The starting design was an 80-residue minibinder for L-2-haloalkanoic acid dehalogenase from Bacillales, and it had no reliably predicted position on that target. All structures and binding outcomes described here were computed rather than measured.

Target sequence: MIKAIIFDLDGTLLNRDESVKKFIDNQYERLKKWVSHIPKEKYISRFIELDNRGYVWKDKVYQQLTEELNITGVTWEDLLQDYIKQFKNHCVPFPNLISMLEEMRSNNLTLGIITNGFGQFQMDNIKALGIDNYFETILVSEWEGIKKPDPQIFRRALHQLHVTPNLDNDC

Starting binder sequence: DDDDDDVIVLYISIGPDGKLNVNPFLVDDDDDDDDVVVVEVVRDDSNNVIKIIIKYYNKGEIKEELYLFWNRGKYIFYLD

In silico complex, binder last:
């Protein structure tokens, strides 16, 4: 019997490509005082290229971006902190995400997330999508000390899903 | 012991190619070989995935069908 479904976050529930575009467009406009010597399209396209669909750490992305584009008056650390603080305000879901999760829950499917990433950052993005309430377990690799594809993070998720059939039991 | 259903957990992700991946886990480690999960992928003439059908069999009988539609980054779910 199919009892549970575990999702990846980035690129699966969160439309990360569109979220990145939305964020970086907004960052340029908010920080225009320090970046207006760069055409907006160049700033955005270069960030997206350096980010490599999230494969590159944002400190490395902003270090290279500031050096290449002669950004002064704001540091790569400032831009990184802005990313960390603001990205959650630009999270874009895939279409029909909420209605899909509601249908799954109404069919008594237990739901989970396993995501590789930074603890609070990933959790903030899940909450910004408004989807955290659908999931019995949410495992973020930084908080767990284990990441995909290590089988132990999947075993941990499965163990936590086994506890959910007794909803009144907090053990 | 037809009342003691095995627990199946699905892991769902989008691969680097942008295609939906479904990986079944059979959680009941007491594998009596009577539990079978079959994943059927329906493709269009251009080899794009348009539907995934997940069938759970126990003792040669179909017990559940789950339908996932993946089209242009949309999730559509129903259980039959």
């Amino acid at each position: 019997m199919i009892k549970a479904i575990i999702f990846d976050l980035d690129g699966t529930l969160l439309n990360r490509d569109e979220s990145v575009k939305k964020f970086i467009d907004n960052q340029y406009e908010r920080l225009k005082k320090w970046v207006s010597h760069i055409p907006k399209e160049k700033y955005i396209s270069r960030f997206i290229e350096l980010d490599n669909r999230g494969y590159v750490w944002k400190d490395k992305v902003y270090q290279q971006l500031t050096e290449e584009l002669n950004i002064t008056g704001v540091t790569w650390e400032d831009l990184l902190q802005d990313y960390i603080k603001q990205f959650k305000n630009h999270c874009v879901p895939f279409p029909n995400l909420i209605s899909m999760l509601e249908e799954m829950r109404s069919n008594n499917l237990t739901l989970g997330i396993i995501t590789n990433g930074f603890g609070q950052f990933q959790m903030d993005n899940i909450k910004a999508l408004g989807i955290d309430n659908y999931f019995e377990t949410i495992l973020v690799s930084e908080w767990e000390g284990i990441k995909k594809p290590d089988p132990q993070i999947f075993r941990r998720a499965l163990h936590q899903l086994h506890v959910t059939p007794n909803l009144d039991n907090d053990c | 012991d037809d009342d003691d259903d095995d627990v199946i957990v699905l892991y769902i992700s989008i691969g680097p190619d942008g295609k939906l991946n479904v990986n079944p886990f059979l959680v009941d480690d007491d594998d009596d070989d009577d539990d079978v999960v079959v994943v059927e992928v329906v493709r269009d003439d251009s080899n794009n995935v348009i539907k995934i059908i997940i069938k759970y069999y126990n003792k040669g009988e179909i017990k559940e069908e789950l339908y996932l539609f993946w089209n242009r980054g949309k999730y559509i779910f129903y259980l039959d």

## Variant 1

The binder mutations p.Leu10Ile and p.Tyr11Leu, both in strand 1, were computed to be unfavorable. Neither this variant nor its parent could be placed reliably, so contacts offered no explanation. The starting design remained the running best.

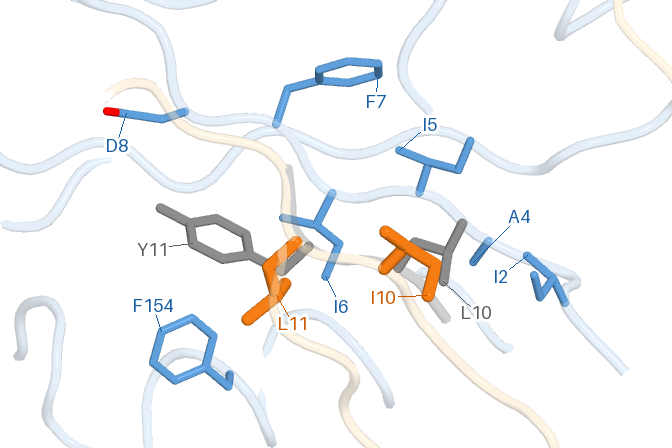
Binder mutations p.Leu10Ile and p.Tyr11Leu with target Ile5, Ile6 and Phe154; close-ups show old side chains in gray, new ones in orange and target residues in blue. Here and below, any dashes link polar atoms that lie close in one sampled model; the text counts only contacts that most of the models share.

## Variant 2

In the same strand, p.Ile8Leu left predicted binding essentially unchanged. Exchanging one hydrophobic isomer for another left the placement uncertain, and the mutation was dropped.

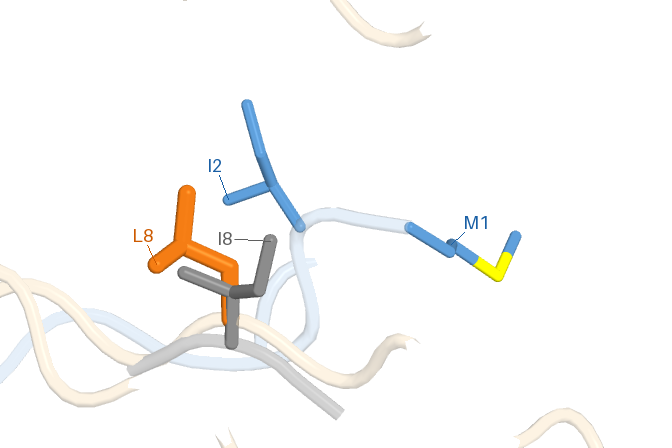
Binder mutation p.Ile8Leu with target Met1 and Ile2.

## Variant 3

With p.Asn23Arg in strand 2, the design was expected to be a stronger binder. The complex could now be modelled with confidence, although the longer, positively charged side chain only grazed target Phe154, too slight a contact to explain the gain. This became the running best.

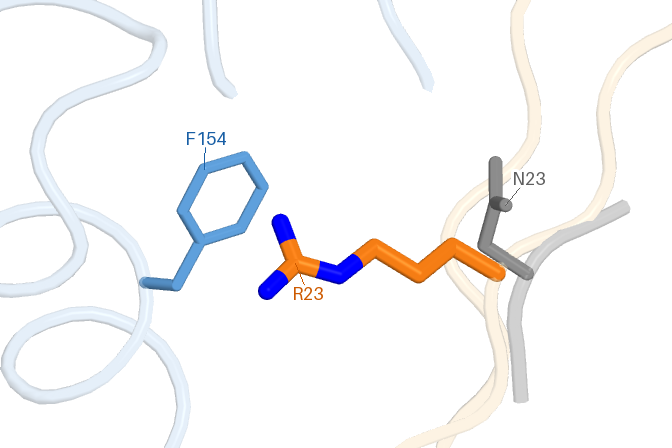
Binder mutation p.Asn23Arg with target Phe154.

## Variant 4

Together, p.Asp29Ala, p.Glu64Ile and p.Lys74Leu were computed to be neutral. Binder loop position 29 had no persistent contact either way. In strand 5, Glu64 had rested against target Met1 and hydrogen-bonded to the Ile2 backbone; isoleucine, lacking a polar group, only brushed Met1.

In strand 6, Lys74 had lain against target Pro95 and Asn96, whereas leucine just reached Met100. Binder Phe77 also lost contact with Met100. These losses carried no clear predicted cost, and the running best stood.

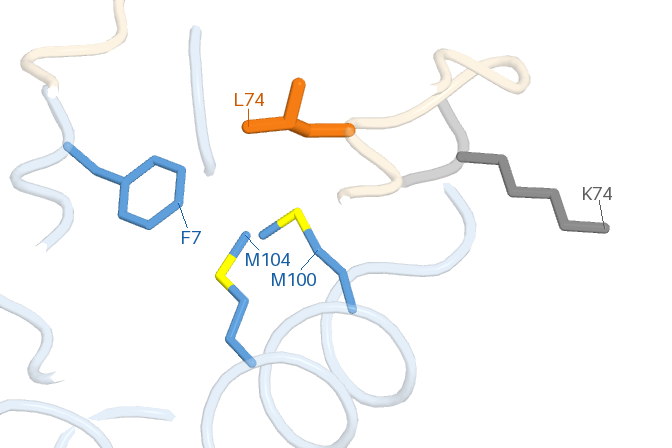
Binder mutation p.Lys74Leu with target Phe7, Met100 and Met104, the old binder overlaid on the new pose.

## Variant 5

The combination of p.Ile8Val, p.Glu64Gln and p.Lys74Ala was computed to be favorable. Binder Val8 preserved the backbone hydrogen bonds to target Met1 and Lys3 and the contact with Ile2. Gln64, uncharged but still polar, kept the bond to the target's Ile2 backbone and now nestled against both Met1 and Ile2. Ala74 retained target Pro95 but released Asn96.

Elsewhere, binder Leu10 gained contact with target Ile5, while binder Ser13 loosened from Asp8. No single mutation could be credited, and all three were carried forward.

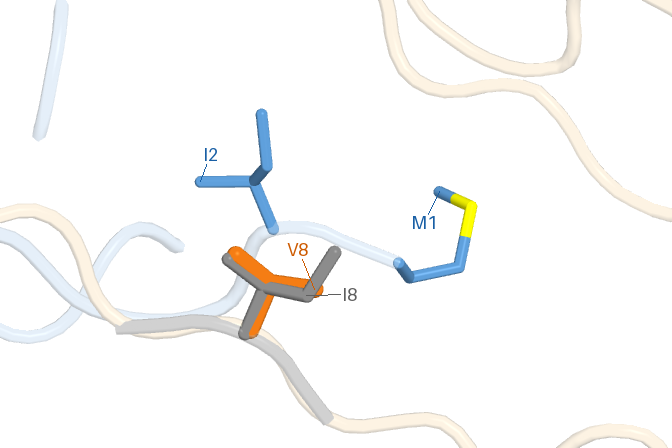
Binder mutation p.Ile8Val with target Met1 and Ile2.

## Variant 6

Predicted binding hardly moved with p.Ile12Leu and p.Ile14Asn in strand 1. Binder Leu12 kept the backbone bonds to target Ile6 and Asp8 and the contact with Phe7, but lost Ile5. Asn14 kept a backbone bond to target Thr12, while trading packing there for contact and a hydrogen bond with Gly11. Gains and losses may have balanced, and neither mutation was retained.

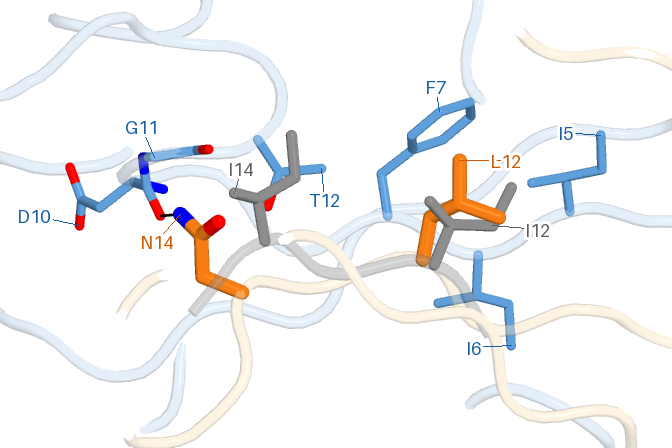
Binder mutations p.Ile12Leu and p.Ile14Asn with target Ile5, Phe7, Gly11 and Thr12.

## Variant 7

The single mutation p.Tyr11Thr was expected to give a much weaker binder. Binder Tyr11 had lain against target Ile6, Asp8 and Phe154 and hydrogen-bonded to Lys148. Threonine kept only the Phe154 contact, suggesting that this site rewarded a broad ring with a polar tip held far from the backbone. Tyrosine stayed.

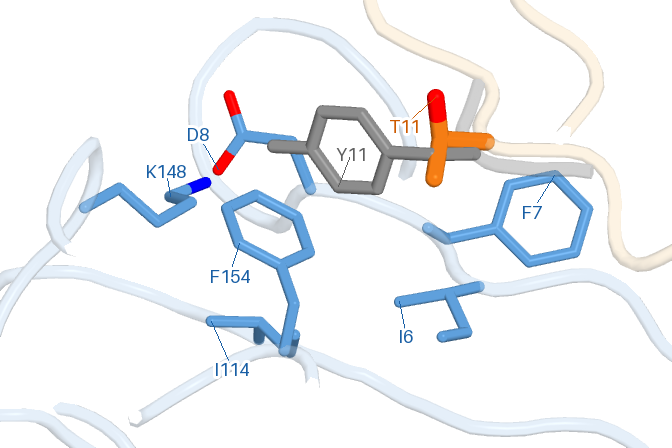
Binder mutation p.Tyr11Thr with target Ile6, Asp8, Lys148 and Phe154.

## Variant 8

Pairing p.Tyr11Asn with p.Lys63Tyr was computed to be strongly unfavorable. The binder no longer had a dependable placement. Its Lys63, in strand 5, had made no lasting target contact, so losing the Tyr11 ring was the likelier cause, though this was not isolated. The running best was unchanged.

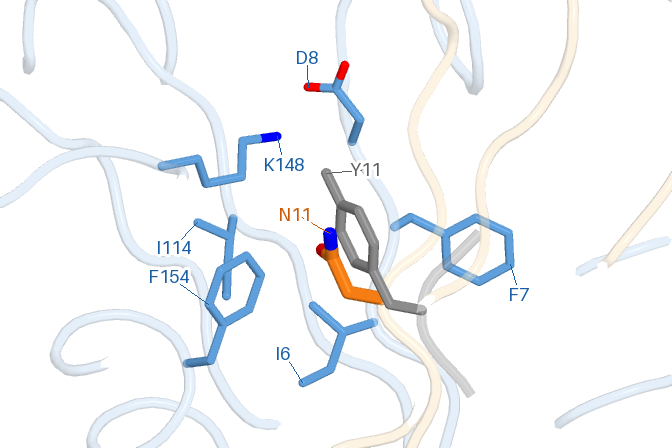
Binder mutation p.Tyr11Asn with target Ile6, Asp8, Lys148 and Phe154.

## Variant 9

A stronger binder was expected from p.Ser13Thr with p.Tyr75Trp. In strand 1, serine had only skimmed target Asp8 and Thr12; threonine, with its extra methyl group, settled against Asp8.

In strand 6, Trp75 preserved tyrosine's hydrogen bonds to target Thr12, Pro95 and Asn96 and its packing with Thr12 and Met100, but lost Phe94 and Leu97. The contacts thus showed no obvious benefit from the larger ring. Both mutations entered the running best.

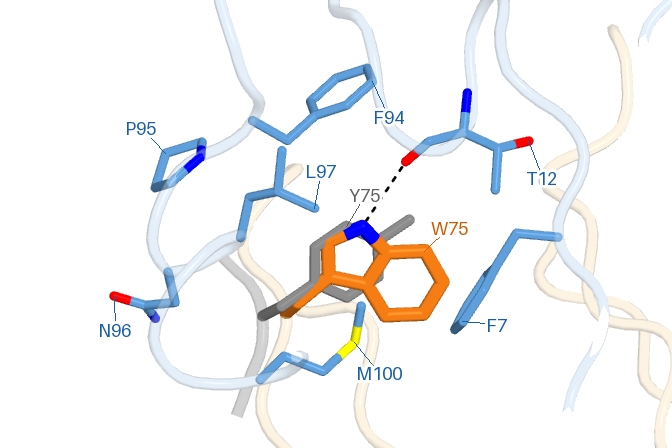
Binder mutation p.Tyr75Trp with target Thr12, Phe94, Pro95, Asn96, Leu97 and Met100.

## Variant 10

The loop mutations p.Pro16Asp and p.Val27Glu made little computed difference. Binder Pro16 had lightly touched target Arg53 and Tyr55, whereas aspartate hydrogen-bonded to both, using its backbone for Arg53. Binder position 27 exchanged a glancing contact with target Leu158 for others with Thr164, Pro165 and Asn166.

Nearby, binder Phe25 reached target Leu167, and binder Leu26 and Asp28 engaged Asn166. The added contacts brought no predicted advantage, and the variant was set aside.

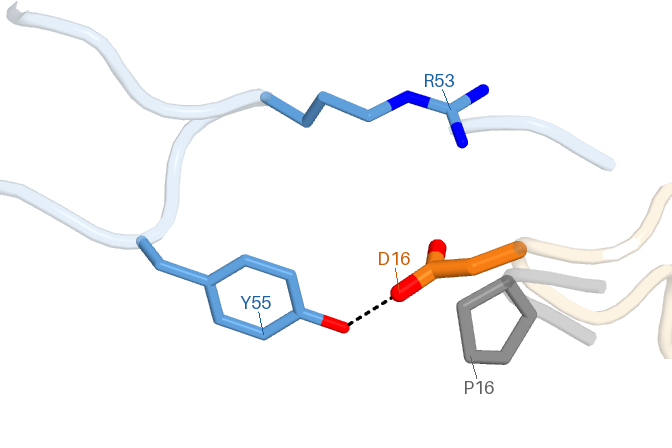
Binder mutation p.Pro16Asp with target Arg53 and Tyr55.

## Variant 11

Introducing p.Asp6Leu and p.Tyr11Glu was computed to be highly unfavorable. Binder Glu11 formed a salt bridge with target Lys148 but lost tyrosine's contacts with Ile6 and Phe154. Binder Leu6, in the loop before strand 1, lost the backbone bond to target Met1, and binder Val8 lost its bonds to Met1 and Lys3.

Binder Ile14 newly reached target Gly11 and Tyr55, and binder Leu66 met Leu109. These gains and the salt bridge apparently could not replace ring packing and strand pairing. Neither mutation was kept.

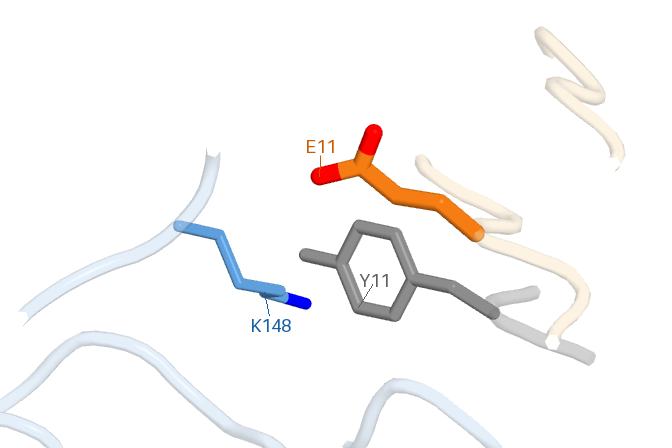
Binder mutation p.Tyr11Glu with target Lys148, the old binder overlaid on the new pose.

## Variant 12

With p.Leu10Asn and p.Phe25Leu, a far weaker binder was expected. Binder Leu10 had touched target Ile2 and Ile5 while its backbone paired with Ala4 and Ile6; binder Phe25, in strand 2, had covered target Phe154 and Leu158. The variant could not be placed reliably. Either a polar amide among isoleucines or the missing ring could have been responsible, and the running best stood.

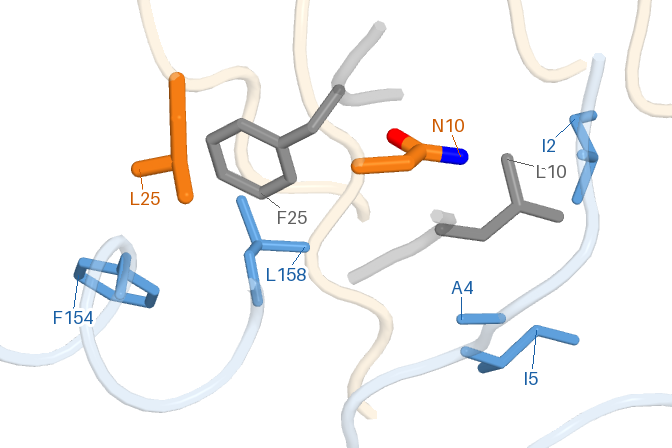
Binder mutations p.Leu10Asn and p.Phe25Leu with target Ile2, Ile5, Phe154 and Leu158.

## Variant 13

Combining p.Val27Glu with p.Leu79Met was computed to be favorable. Binder Glu27 lay against target Thr164, where valine had only grazed Leu158. In strand 6, the longer, flexible Met79 kept leucine's contact with target Asn107 and added Leu109. Since Glu27 had appeared in a neutral variant, methionine may have contributed more, but neither was tried alone. Both were carried forward.

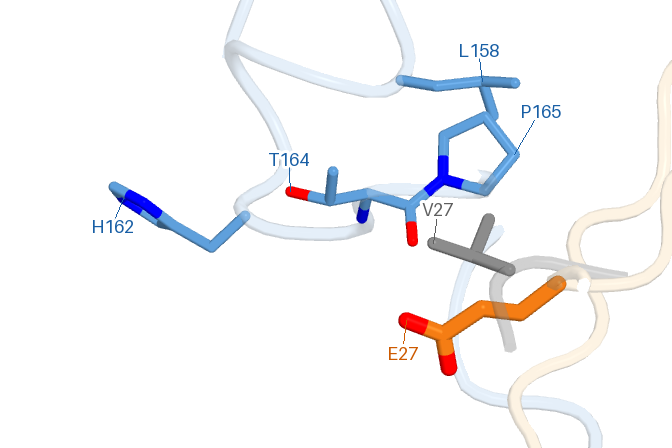
Binder mutation p.Val27Glu with target Leu158, Thr164 and Pro165.

## Variant 14

The pair p.Ile12Asn and p.Gln64Ser was expected to make a much weaker binder. No trustworthy placement remained. Binder Ile12 had fitted against target Ile5 and Phe7, a greasy surface presumably ill-suited to asparagine, and serine was probably too short to reproduce Gln64's contacts with target Met1 and Ile2. Earlier neutral variants had changed both positions while keeping position 12 hydrophobic, which pointed tentatively to Asn12. Both mutations were discarded.

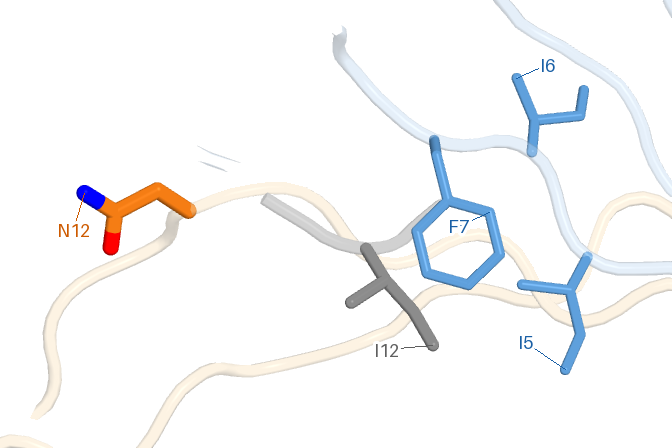
Binder mutation p.Ile12Asn with target Ile5, Ile6 and Phe7, the variant overlaid on the earlier design's pose.

## Variant 15

Together, p.Asp6Ser and p.Trp70Phe were computed to be favorable. Binder Ser6 preserved the backbone bond to target Met1, and Phe70, in strand 5, maintained tryptophan's contact with target Phe94 using a smaller ring. The gains lay elsewhere: binder Phe25 met target Leu167, and binder Leu26 formed a backbone bond with Asn166. Those contacts had also appeared in neutral variant 10, so they did not fully explain the result. This became the running best.

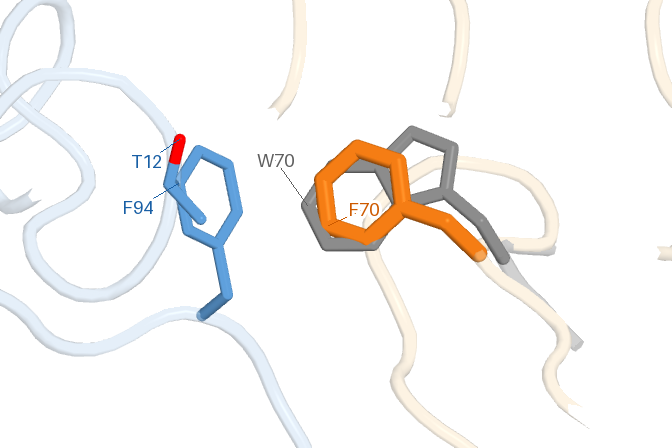
Binder mutation p.Trp70Phe with target Thr12 and Phe94.

## What the target wants from a binder

Variant 15 was the best design overall, with a confidently modelled interface and far stronger predicted binding than the start. It carried p.Asp6Ser, p.Ile8Val, p.Ser13Thr, p.Asn23Arg, p.Val27Glu, p.Glu64Gln, p.Trp70Phe, p.Lys74Ala, p.Tyr75Trp and p.Leu79Met.

Final binder sequence: DDDDDSVVVLYITIGPDGKLNVRPFLEDDDDDDDDVVVVEVVRDDSNNVIKIIIKYYNKGEIKQELYLFFNRGAWIFYMD

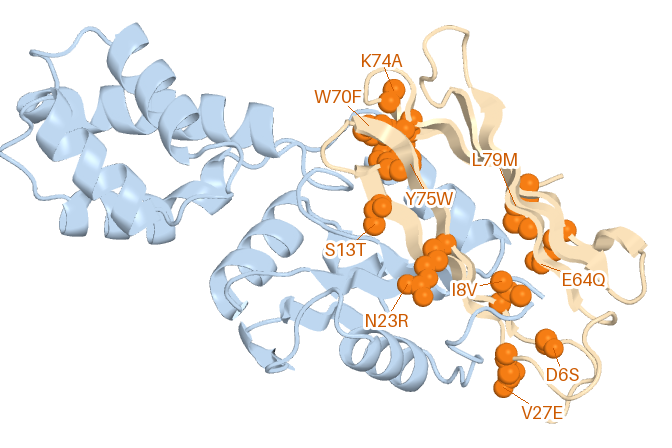
The whole final complex, with the target pale blue, the binder pale orange and side chains that differ from the start as orange spheres.

The predictions favored a binder whose positions 6, 8, 10 and 12 paired backbone to backbone with the target from Met1 to Asp8. Aliphatic side chains at binder positions 8, 10 and 12 suited target Ile2, Ile5 and Phe7. Binder Tyr11 had the clearest support, combining a ring against target Ile6 and Phe154 with a hydrogen bond to Lys148.

Around this strand, the favored design placed aromatic residues at 25, against target Phe154 and Leu158; at 70, against Phe94; and at 75, against Thr12 and Met100. Binder Gln64 supplied a long polar side chain to the target's Ile2 backbone, and Met79 reached target Asn107. Arg23 was also favored, although its contacts did not reveal why.

The predictions argued against replacing binder Tyr11, even for a salt bridge, and, less directly, against polar residues at 10 or 12 and disruption of the backbone pairing. Extra loop contacts alone did not ensure stronger predicted binding.